Researcher: This site on a disulfide oxidoreductase mixes greasy methionine and leucine side chains with acids and arginines. How does an antibody Fv cover the hydrophobic parts without stranding the charges beside them?

The target sequence is MENIPKITDDTILADILKHPKASEILAKYKLPCLHCPMSAYEINMLRIGDVAKRYGLDIKGLLEELNKSCR

The starting Fv is VH: EVQLVESGGGLIQPGGSLRLSCSASEFTLSDHAMTWVRQAPGKGLEWVSIIFTIGITSYADSVKGRFSISRDDSRNTLYLQMNSLRAEDTAVYYCARVHLSKVGDPPGVALDIWGQGTMVTVSS VL: QSALTQPPSASGSPGQSVTISCTGTRSNIGAGNLVSWYQQHPGKAPKLIISEDSKRPSGVPARFSGSKSGNRASLTVSGLQTEDEADYYCSSRNSSEPSIVFGTGTKVTVL

Co-folded model of the target and the binder:
Amino acid sequence: MENIPKITDDTILADILKHPKASEILAKYKLPCLHCPMSAYEINMLRIGDVAKRYGLDIKGLLEELNKSCR
Amino acid sequence: EVQLVESGGGLIQPGGSLRLSCSASEFTLSDHAMTWVRQAPGKGLEWVSIIFTIGITSYADSVKGRFSISRDDSRNTLYLQMNSLRAEDTAVYYCARVHLSKVGDPPGVALDIWGQGTMVTVSS
Amino acid sequence: QSALTQPPSASGSPGQSVTISCTGTRSNIGAGNLVSWYQQHPGKAPKLIISEDSKRPSGVPARFSGSKSGNRASLTVSGLQTEDEADYYCSSRNSSEPSIVFGTGTKVTVL
């Protein structure tokens, strides 16, 4: 088994999206459209904590579920 | 004629505040990530801050908590609010347009349009 | 790592070639992140001359070329001309942070 790093506020969105279940979990927490042309170009630089803050999302619940399901 | 023009620089005492402006011509500023880069006299380029198209911001550790990047889409203008200024903040400040590599390519950043810069001097 | 490493200076005679190195780490260039290069004449703003390791923007002469291998990028200025005398900076992004990093800068002198 690979040793998969812990997902934190500082984790880059593109790295999270490498995990098979990540899209489903992000949609459950109502992350906005990740396929919009401008934001799609920016996913290589955006941190999940900053995205959650921008859209008022439950970052604590999101990180817990991402770490449970994508590690 | 794609162009960026900075303004608002000047001489300020330590602890003071300044707001820099960066006006864009011939392109819509809110369609691009935008950045501030500074250069102290005789020194190299130092990244300061970025604002992404969706309004998310990020800052270099040296300015975090003191500087704030923003934009006004109706005026097509980027701003840098600089508070609690220090002597080490003395520099020419450039705004620049960010070009990001396409989805599927390796990650890449290029600053394809630069303004002429505005000088900030922090001195007693 | 706060800056990419460049030699402080390089020089050549008119018509010769100068190559400038830009060395990063596994967290920026070594992670495969694309490199851009900027030319800055005294008292002027930087100008983008190479993007995505080796692409020249419109209006940049063909004598400017870029390459990358591992954690090192290179800018070559061939057929050196007096107007090529300037400071040159490389740049890349950090893989784990939403930040941009610049190289330490190289002053090119035309002898």

Modeller: Every structure and outcome here is computed, with nothing measured. H: and L: mark the antibody's heavy and light chains, each numbered sequentially, and unprefixed residues belong to the target. Initially, CDR-H2 lies against E42, M45, L46 and the helix bearing D50, V51 and R54. CDR-H3 meets A40 through M45, while CDR-L3 reaches N44, M45 and R47.

Researcher: How does H:F52->R alter the interaction with the target?

Modeller: The predicted interaction is greatly diminished. In CDR-H2, the phenyl ring rests on E42, M45 and L46, whereas the arginine mutant has no reliable placement. Despite the nearby acid, a flexible cation probably covers methionine and leucine poorly.

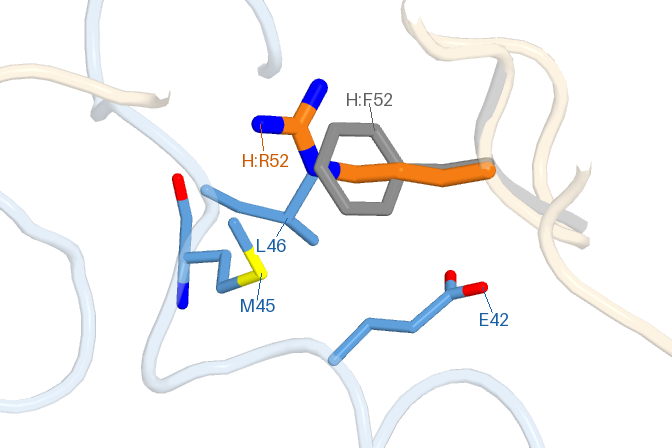
H:F52->R laid onto the earlier pose near E42, M45 and L46, with the old side chain gray, the new one orange and target residues blue. The close-ups each come from a single predicted structure, whose polar contacts are dashed; the discussion ignores those that don't recur across predictions.

Researcher: Before I order H:F52->Q/H:I54->M, does it hurt binding?

Modeller: Yes, predicted binding suffers badly. H:F52 loses its ring, and H:I54, whose backbone hydrogen-bonds to R54, changes too. No trustworthy complex emerges. I suspect the polar glutamine, but the edits aren't separated.

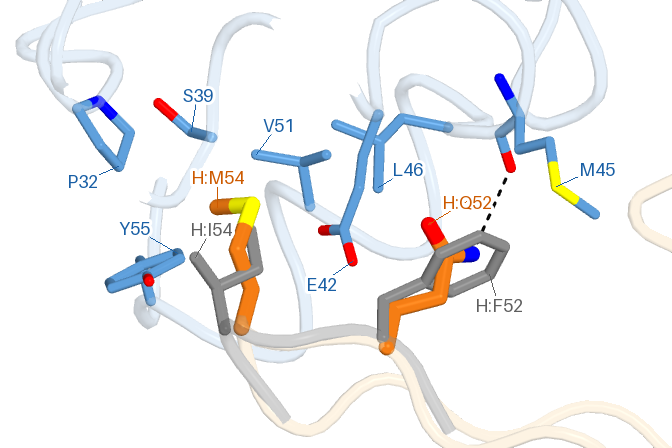
H:F52->Q/H:I54->M among P32, S39, E42, M45, L46, V51 and Y55.

Researcher: Can I order L:S96->R/L:P98->G without losing binding?

Modeller: Yes, binding should hold steady. In CDR-L3, position 96 only grazes the target either way, and glycine gives up proline's packing on M45 and R47. H:S58 gains hydrogen bonds to R47 and D50, and the H:Y59 backbone bonds to R47, perhaps offsetting that and the lost H:I54 and H:V103 contacts. The starting Fv remains the working design.

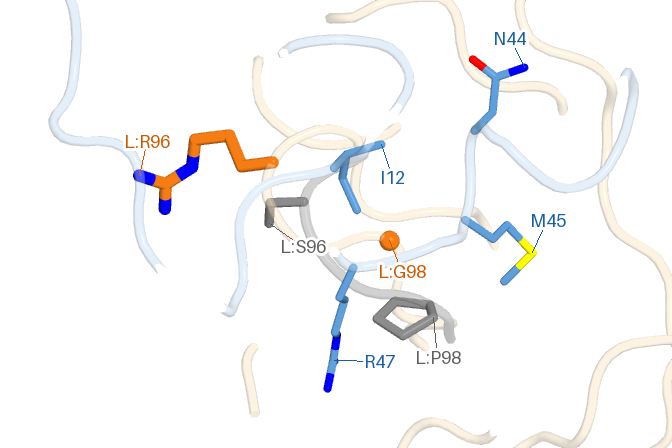
L:S96->R/L:P98->G beside I12, N44, M45 and R47.

Researcher: Sort H:F52->A/H:I56->D: stronger binder, weaker binder or no change?

Modeller: Much weaker, by prediction, with no credible docking. Alanine removes the ring, while aspartate replaces an isoleucine that lies against L46, D50, V51 and R54. Lost hydrophobic cover and repulsion from D50 could both contribute.

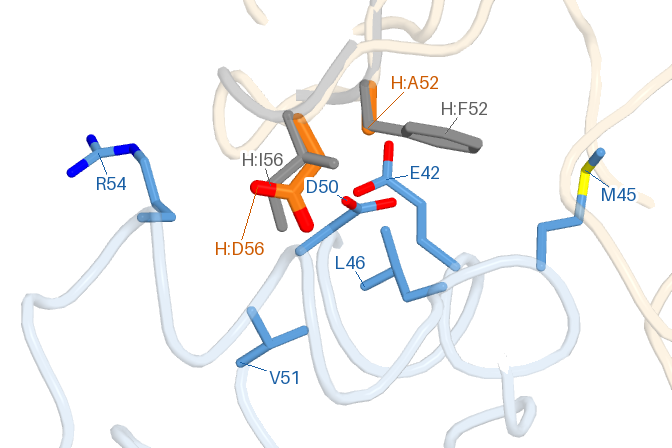
H:F52->A/H:I56->D overlaid on the earlier pose, with E42, M45, L46, D50, V51 and R54.

Researcher: Is H:K102->D/L:R93->G harmful or helpful to the complex?

Modeller: Very harmful in the model, which cannot place this mutant with confidence. H:K102 in CDR-H3 only brushes Y41, but L:R93 in CDR-L3 covers M45 and hydrogen-bonds to the N44 backbone. Removing that arginine looks costlier, though the charge reversal could matter too.

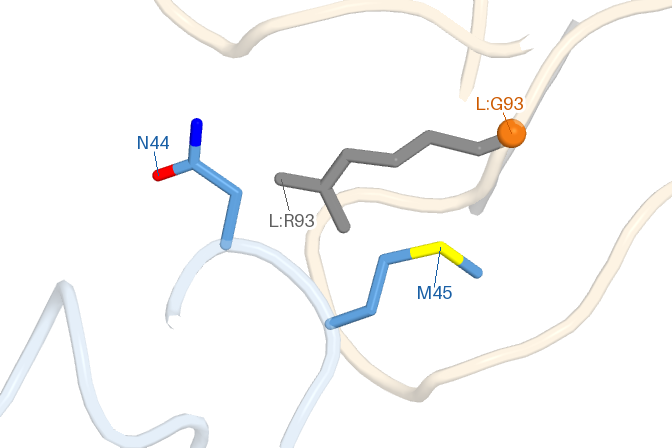
L:R93->G superimposed on the earlier pose beside N44 and M45.

Researcher: What does L:P98->D/L:S99->N do to the interaction?

Modeller: It sharply weakens the predicted interaction, leaving the pose uncertain. L:P98 sat against M45 and R47, and L:S99 hardly reached M45. Since the mutant with glycine at 98 held up, losing proline seems an insufficient explanation. The added acid or the asparagine may be responsible.

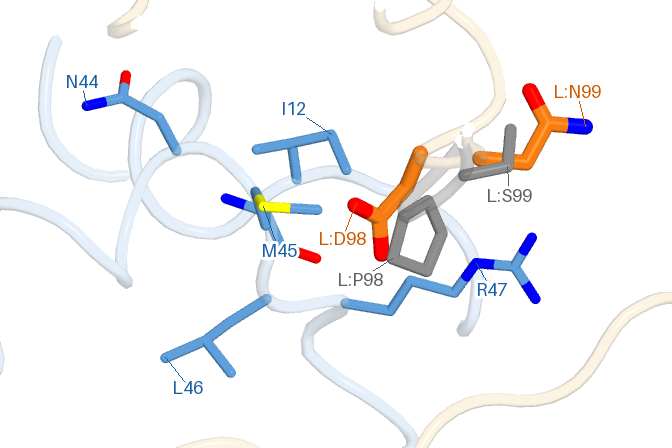
L:P98->D/L:S99->N with I12, N44, M45, L46 and R47.

Researcher: Before H:L100->M goes on the order sheet, does it hurt binding?

Modeller: No, it's predicted to be essentially neutral. This CDR-H3 leucine lies against Y41 and E42, and methionine keeps both while reaching M45. The extra contact brings no clear benefit, so the working design retains leucine.

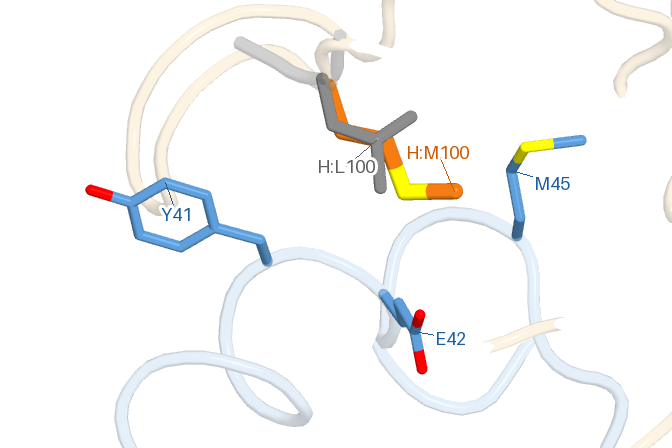
H:L100->M next to Y41, E42 and M45.

Researcher: Can I order H:I54->L/H:G55->A without worrying about binding?

Modeller: Yes, binding should improve. H:I54 offered a backbone hydrogen bond to R54. Leucine instead settles against P32 and S39, with backbone bonds to E42 and Y55. Position 55 still only skims R54, and H:V103 leaves A40. A better seated CDR-H2 is plausible, but alanine could contribute by restricting the backbone. Both edits enter the working design.

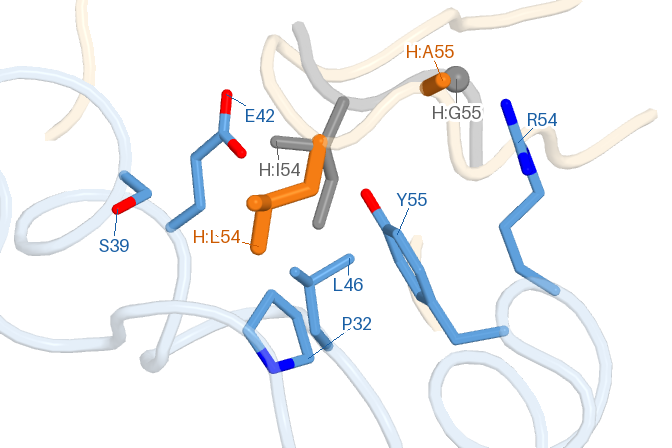
H:I54->L/H:G55->A among P32, S39, E42, L46, R54 and Y55.

Researcher: Which bin for H:P107->I: stronger, weaker or no change?

Modeller: No real change is predicted. Isoleucine turns this CDR-H3 proline's glancing contact with N44 into proper packing, while H:V103 loses contact with I43. These may cancel, and the edit isn't carried forward.

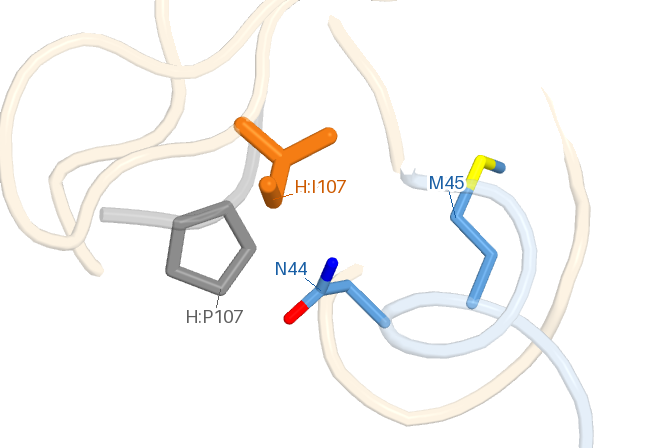
H:P107->I alongside N44 and M45.

Researcher: Does H:T53->L harm or help the complex?

Modeller: It is predicted to harm it severely. This CDR-H2 threonine nestles against E42 and hydrogen-bonds to it through both backbone and side chain. With leucine, no dependable pose appears. It has more bulk and no hydroxyl, which probably leaves the carboxylate poorly satisfied.

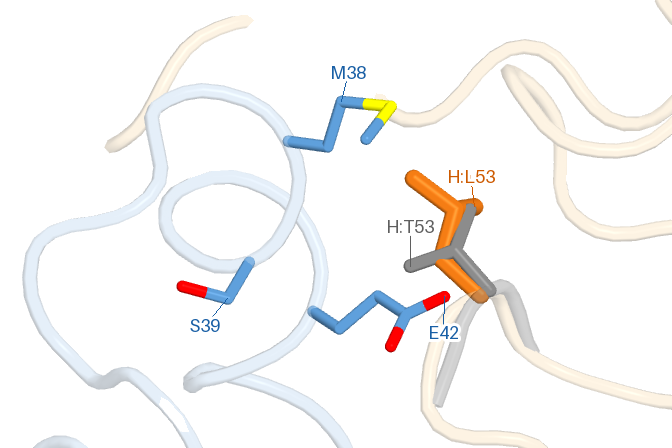
H:T53->L near M38, S39 and E42.

Researcher: How does H:T53->D/L:R93->W alter the interaction?

Modeller: The computed interaction is diminished. Aspartate touches M38 and keeps the backbone bond to E42, but replaces the hydroxyl with a negative charge close to that acid. Tryptophan still covers M45 but loses the bond to N44. New contacts from H:D105 to N44 and H:P107 to M45 don't rescue the mutant, and either edit could be costly.

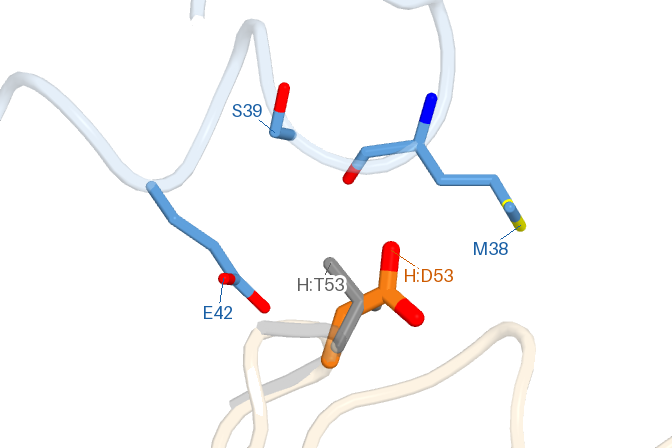
H:T53->D with M38, S39 and E42.

Researcher: Before I order H:K102->Q, will binding suffer?

Modeller: Yes, it is expected to. In the working design, lysine lies against Y41, and so does glutamine, so the contacts don't explain the drop. The positive charge may matter, but that is conjecture.

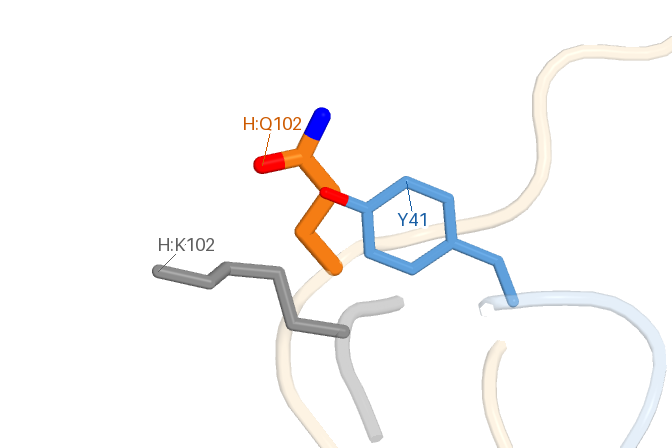
H:K102->Q beside Y41.

Researcher: Can I order L:R93->G alone without losing binding?

Modeller: No, predicted binding drops steeply. Glycine makes no lasting target contact, giving up both M45 and the N44 backbone bond, and H:V103 leaves I43. This edit is damaging by itself. The tryptophan mutant fell less far, suggesting that bulk over M45 is part of arginine's value.

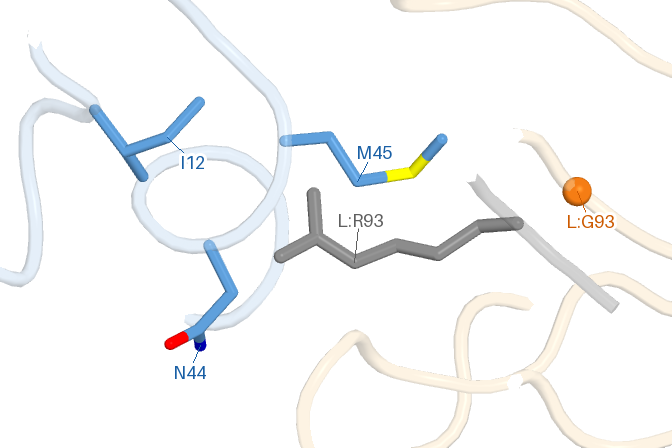
L:R93->G near I12, N44 and M45.

Researcher: Sort L:P98->Y into stronger, weaker or unchanged.

Modeller: A stronger binder, by prediction. Proline rested on M45, whereas tyrosine reaches L46, R47 and D50, hydrogen-bonding to D50 and the R47 backbone. A ring tipped with a hydroxyl seems well suited to this boundary between greasy and charged surface. H:P107 picks up M45, although H:I56, H:V103 and H:V109 each shed some packing. Tyrosine joins the working design.

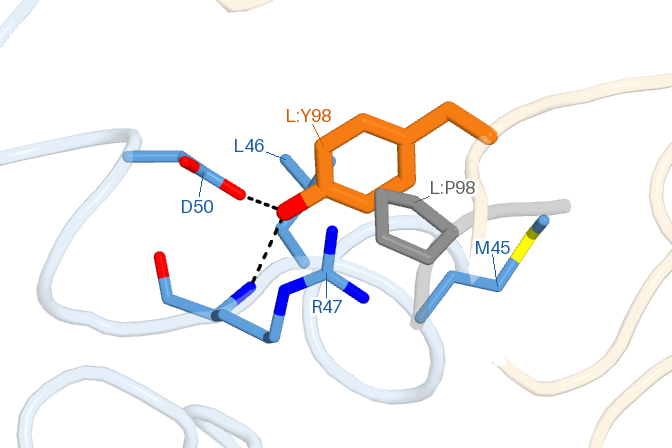
L:P98->Y with M45, L46, R47 and D50.

Researcher: Is H:F52->A/H:T53->I harmful or helpful?

Modeller: Strongly harmful in the prediction, with no convincing bound arrangement. Alanine removes the ring over M45 and L46, and isoleucine removes the hydroxyl at a position that bonds to E42 and the M38 backbone. Either loss might suffice.

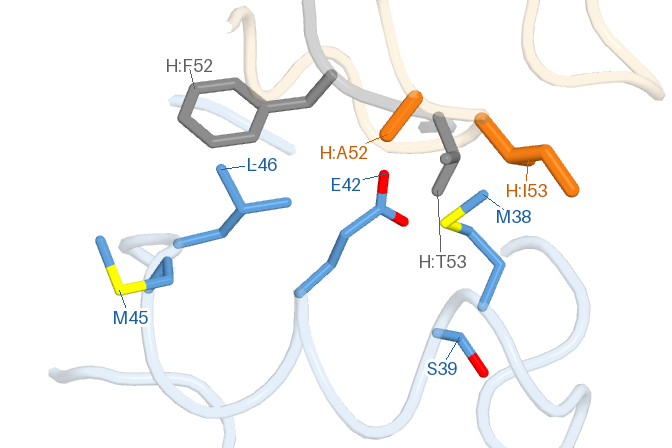
H:F52->A/H:T53->I among M38, S39, E42, M45 and L46.

Researcher: State how H:F52->P/H:P107->N changes the interaction.

Modeller: The modelled interaction is much weaker, and the pose is unresolved. Proline removes the aromatic contact and may distort CDR-H2, while asparagine puts a polar group where H:P107 now meets N44 and M45. The result fits the other H:F52 replacements without isolating this one.

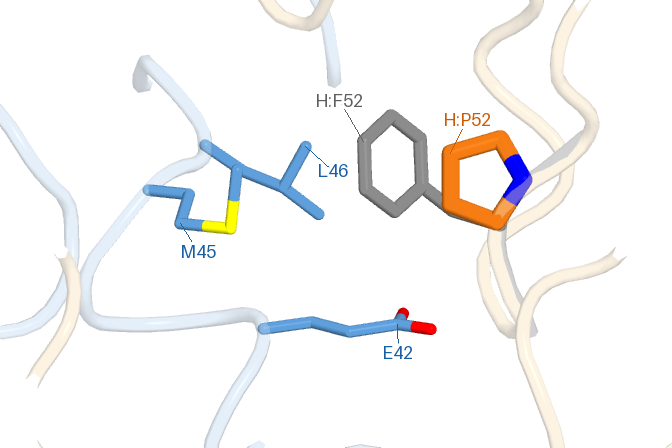
H:F52->P placed on the earlier pose beside E42, M45 and L46.

Researcher: Before I order H:L100->I/H:P107->V, does it hurt binding?

Modeller: No, it is predicted to help. Isoleucine keeps the contacts with Y41, E42 and M45, valine keeps N44 and M45, and H:V109 regains M45. Beta-branched side chains may fit CDR-H3 more snugly, though the largely unchanged contacts say little, and isoleucine at 107 was neutral earlier. Both edits go into the working design, with neither credited alone.

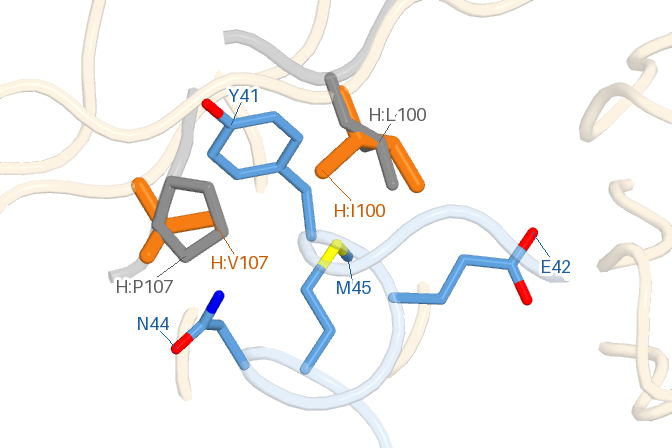
H:L100->I/H:P107->V against Y41, E42, N44 and M45.

Researcher: Can I order L:S96->P/L:Y98->R without worrying about binding?

Modeller: No, binding likely drops a long way. Proline loses the backbone bond that L:S96 now makes to R47. Arginine still touches L46 and forms a salt bridge with D50, but loses tyrosine's bond to the R47 backbone and brings positive charge close to R47. H:L54 also leaves L46. New CDR-H3 contacts with Y41 and N44 don't compensate, and blame cannot be assigned to one edit.

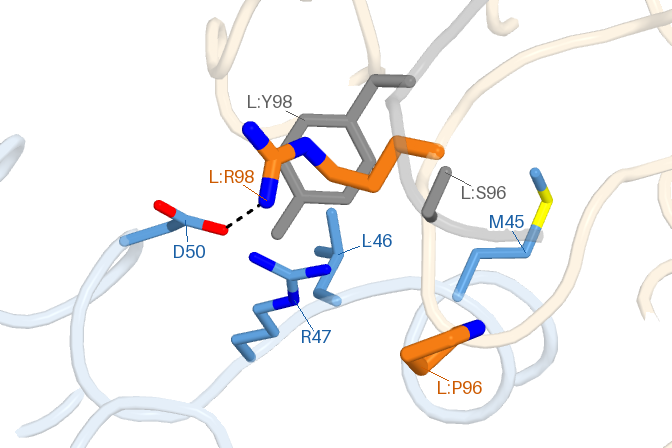
L:S96->P/L:Y98->R near M45, L46, R47 and D50.

Researcher: Which design comes out best overall?

Modeller: The one carrying H:I54->L/H:G55->A/H:L100->I/H:P107->V/L:P98->Y. Its predicted binding is far better than the start's, with moderate confidence in the interface.

Its sequence is VH: EVQLVESGGGLIQPGGSLRLSCSASEFTLSDHAMTWVRQAPGKGLEWVSIIFTLAITSYADSVKGRFSISRDDSRNTLYLQMNSLRAEDTAVYYCARVHISKVGDPVGVALDIWGQGTMVTVSS VL: QSALTQPPSASGSPGQSVTISCTGTRSNIGAGNLVSWYQQHPGKAPKLIISEDSKRPSGVPARFSGSKSGNRASLTVSGLQTEDEADYYCSSRNSSEYSIVFGTGTKVTVL

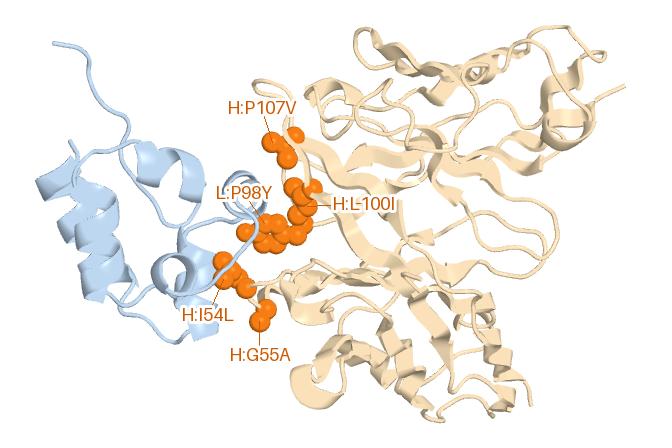
The whole final complex, with the target pale blue, the binder pale orange and side chains differing from the start as orange spheres.

Researcher: What does this target want from a binder?

Modeller: The predictions favor hydrophobic cover over M45 and L46, edged with neutral hydrogen-bonding groups. That means an aromatic ring at H:52, a small hydroxyl side chain at H:53 for E42, and tyrosine at L:98 for D50 and the R47 backbone. They also favor keeping the long L:R93 over M45 and H:K102 against Y41.

Aliphatic residues complete the modelled surface: H:L54, paired with H:A55, toward P32 and L46, H:I56 across L46 and V51, and H:I100 with H:V107 along Y41 to M45. The evidence for these comes from combined edits.

The predictions argue against removing the H:F52 ring, making H:53 bulky and greasy, or stripping L:93 to glycine. Less certainly, they disfavor acids near E42 or D50 and a cation beside R47, even one that gains a salt bridge.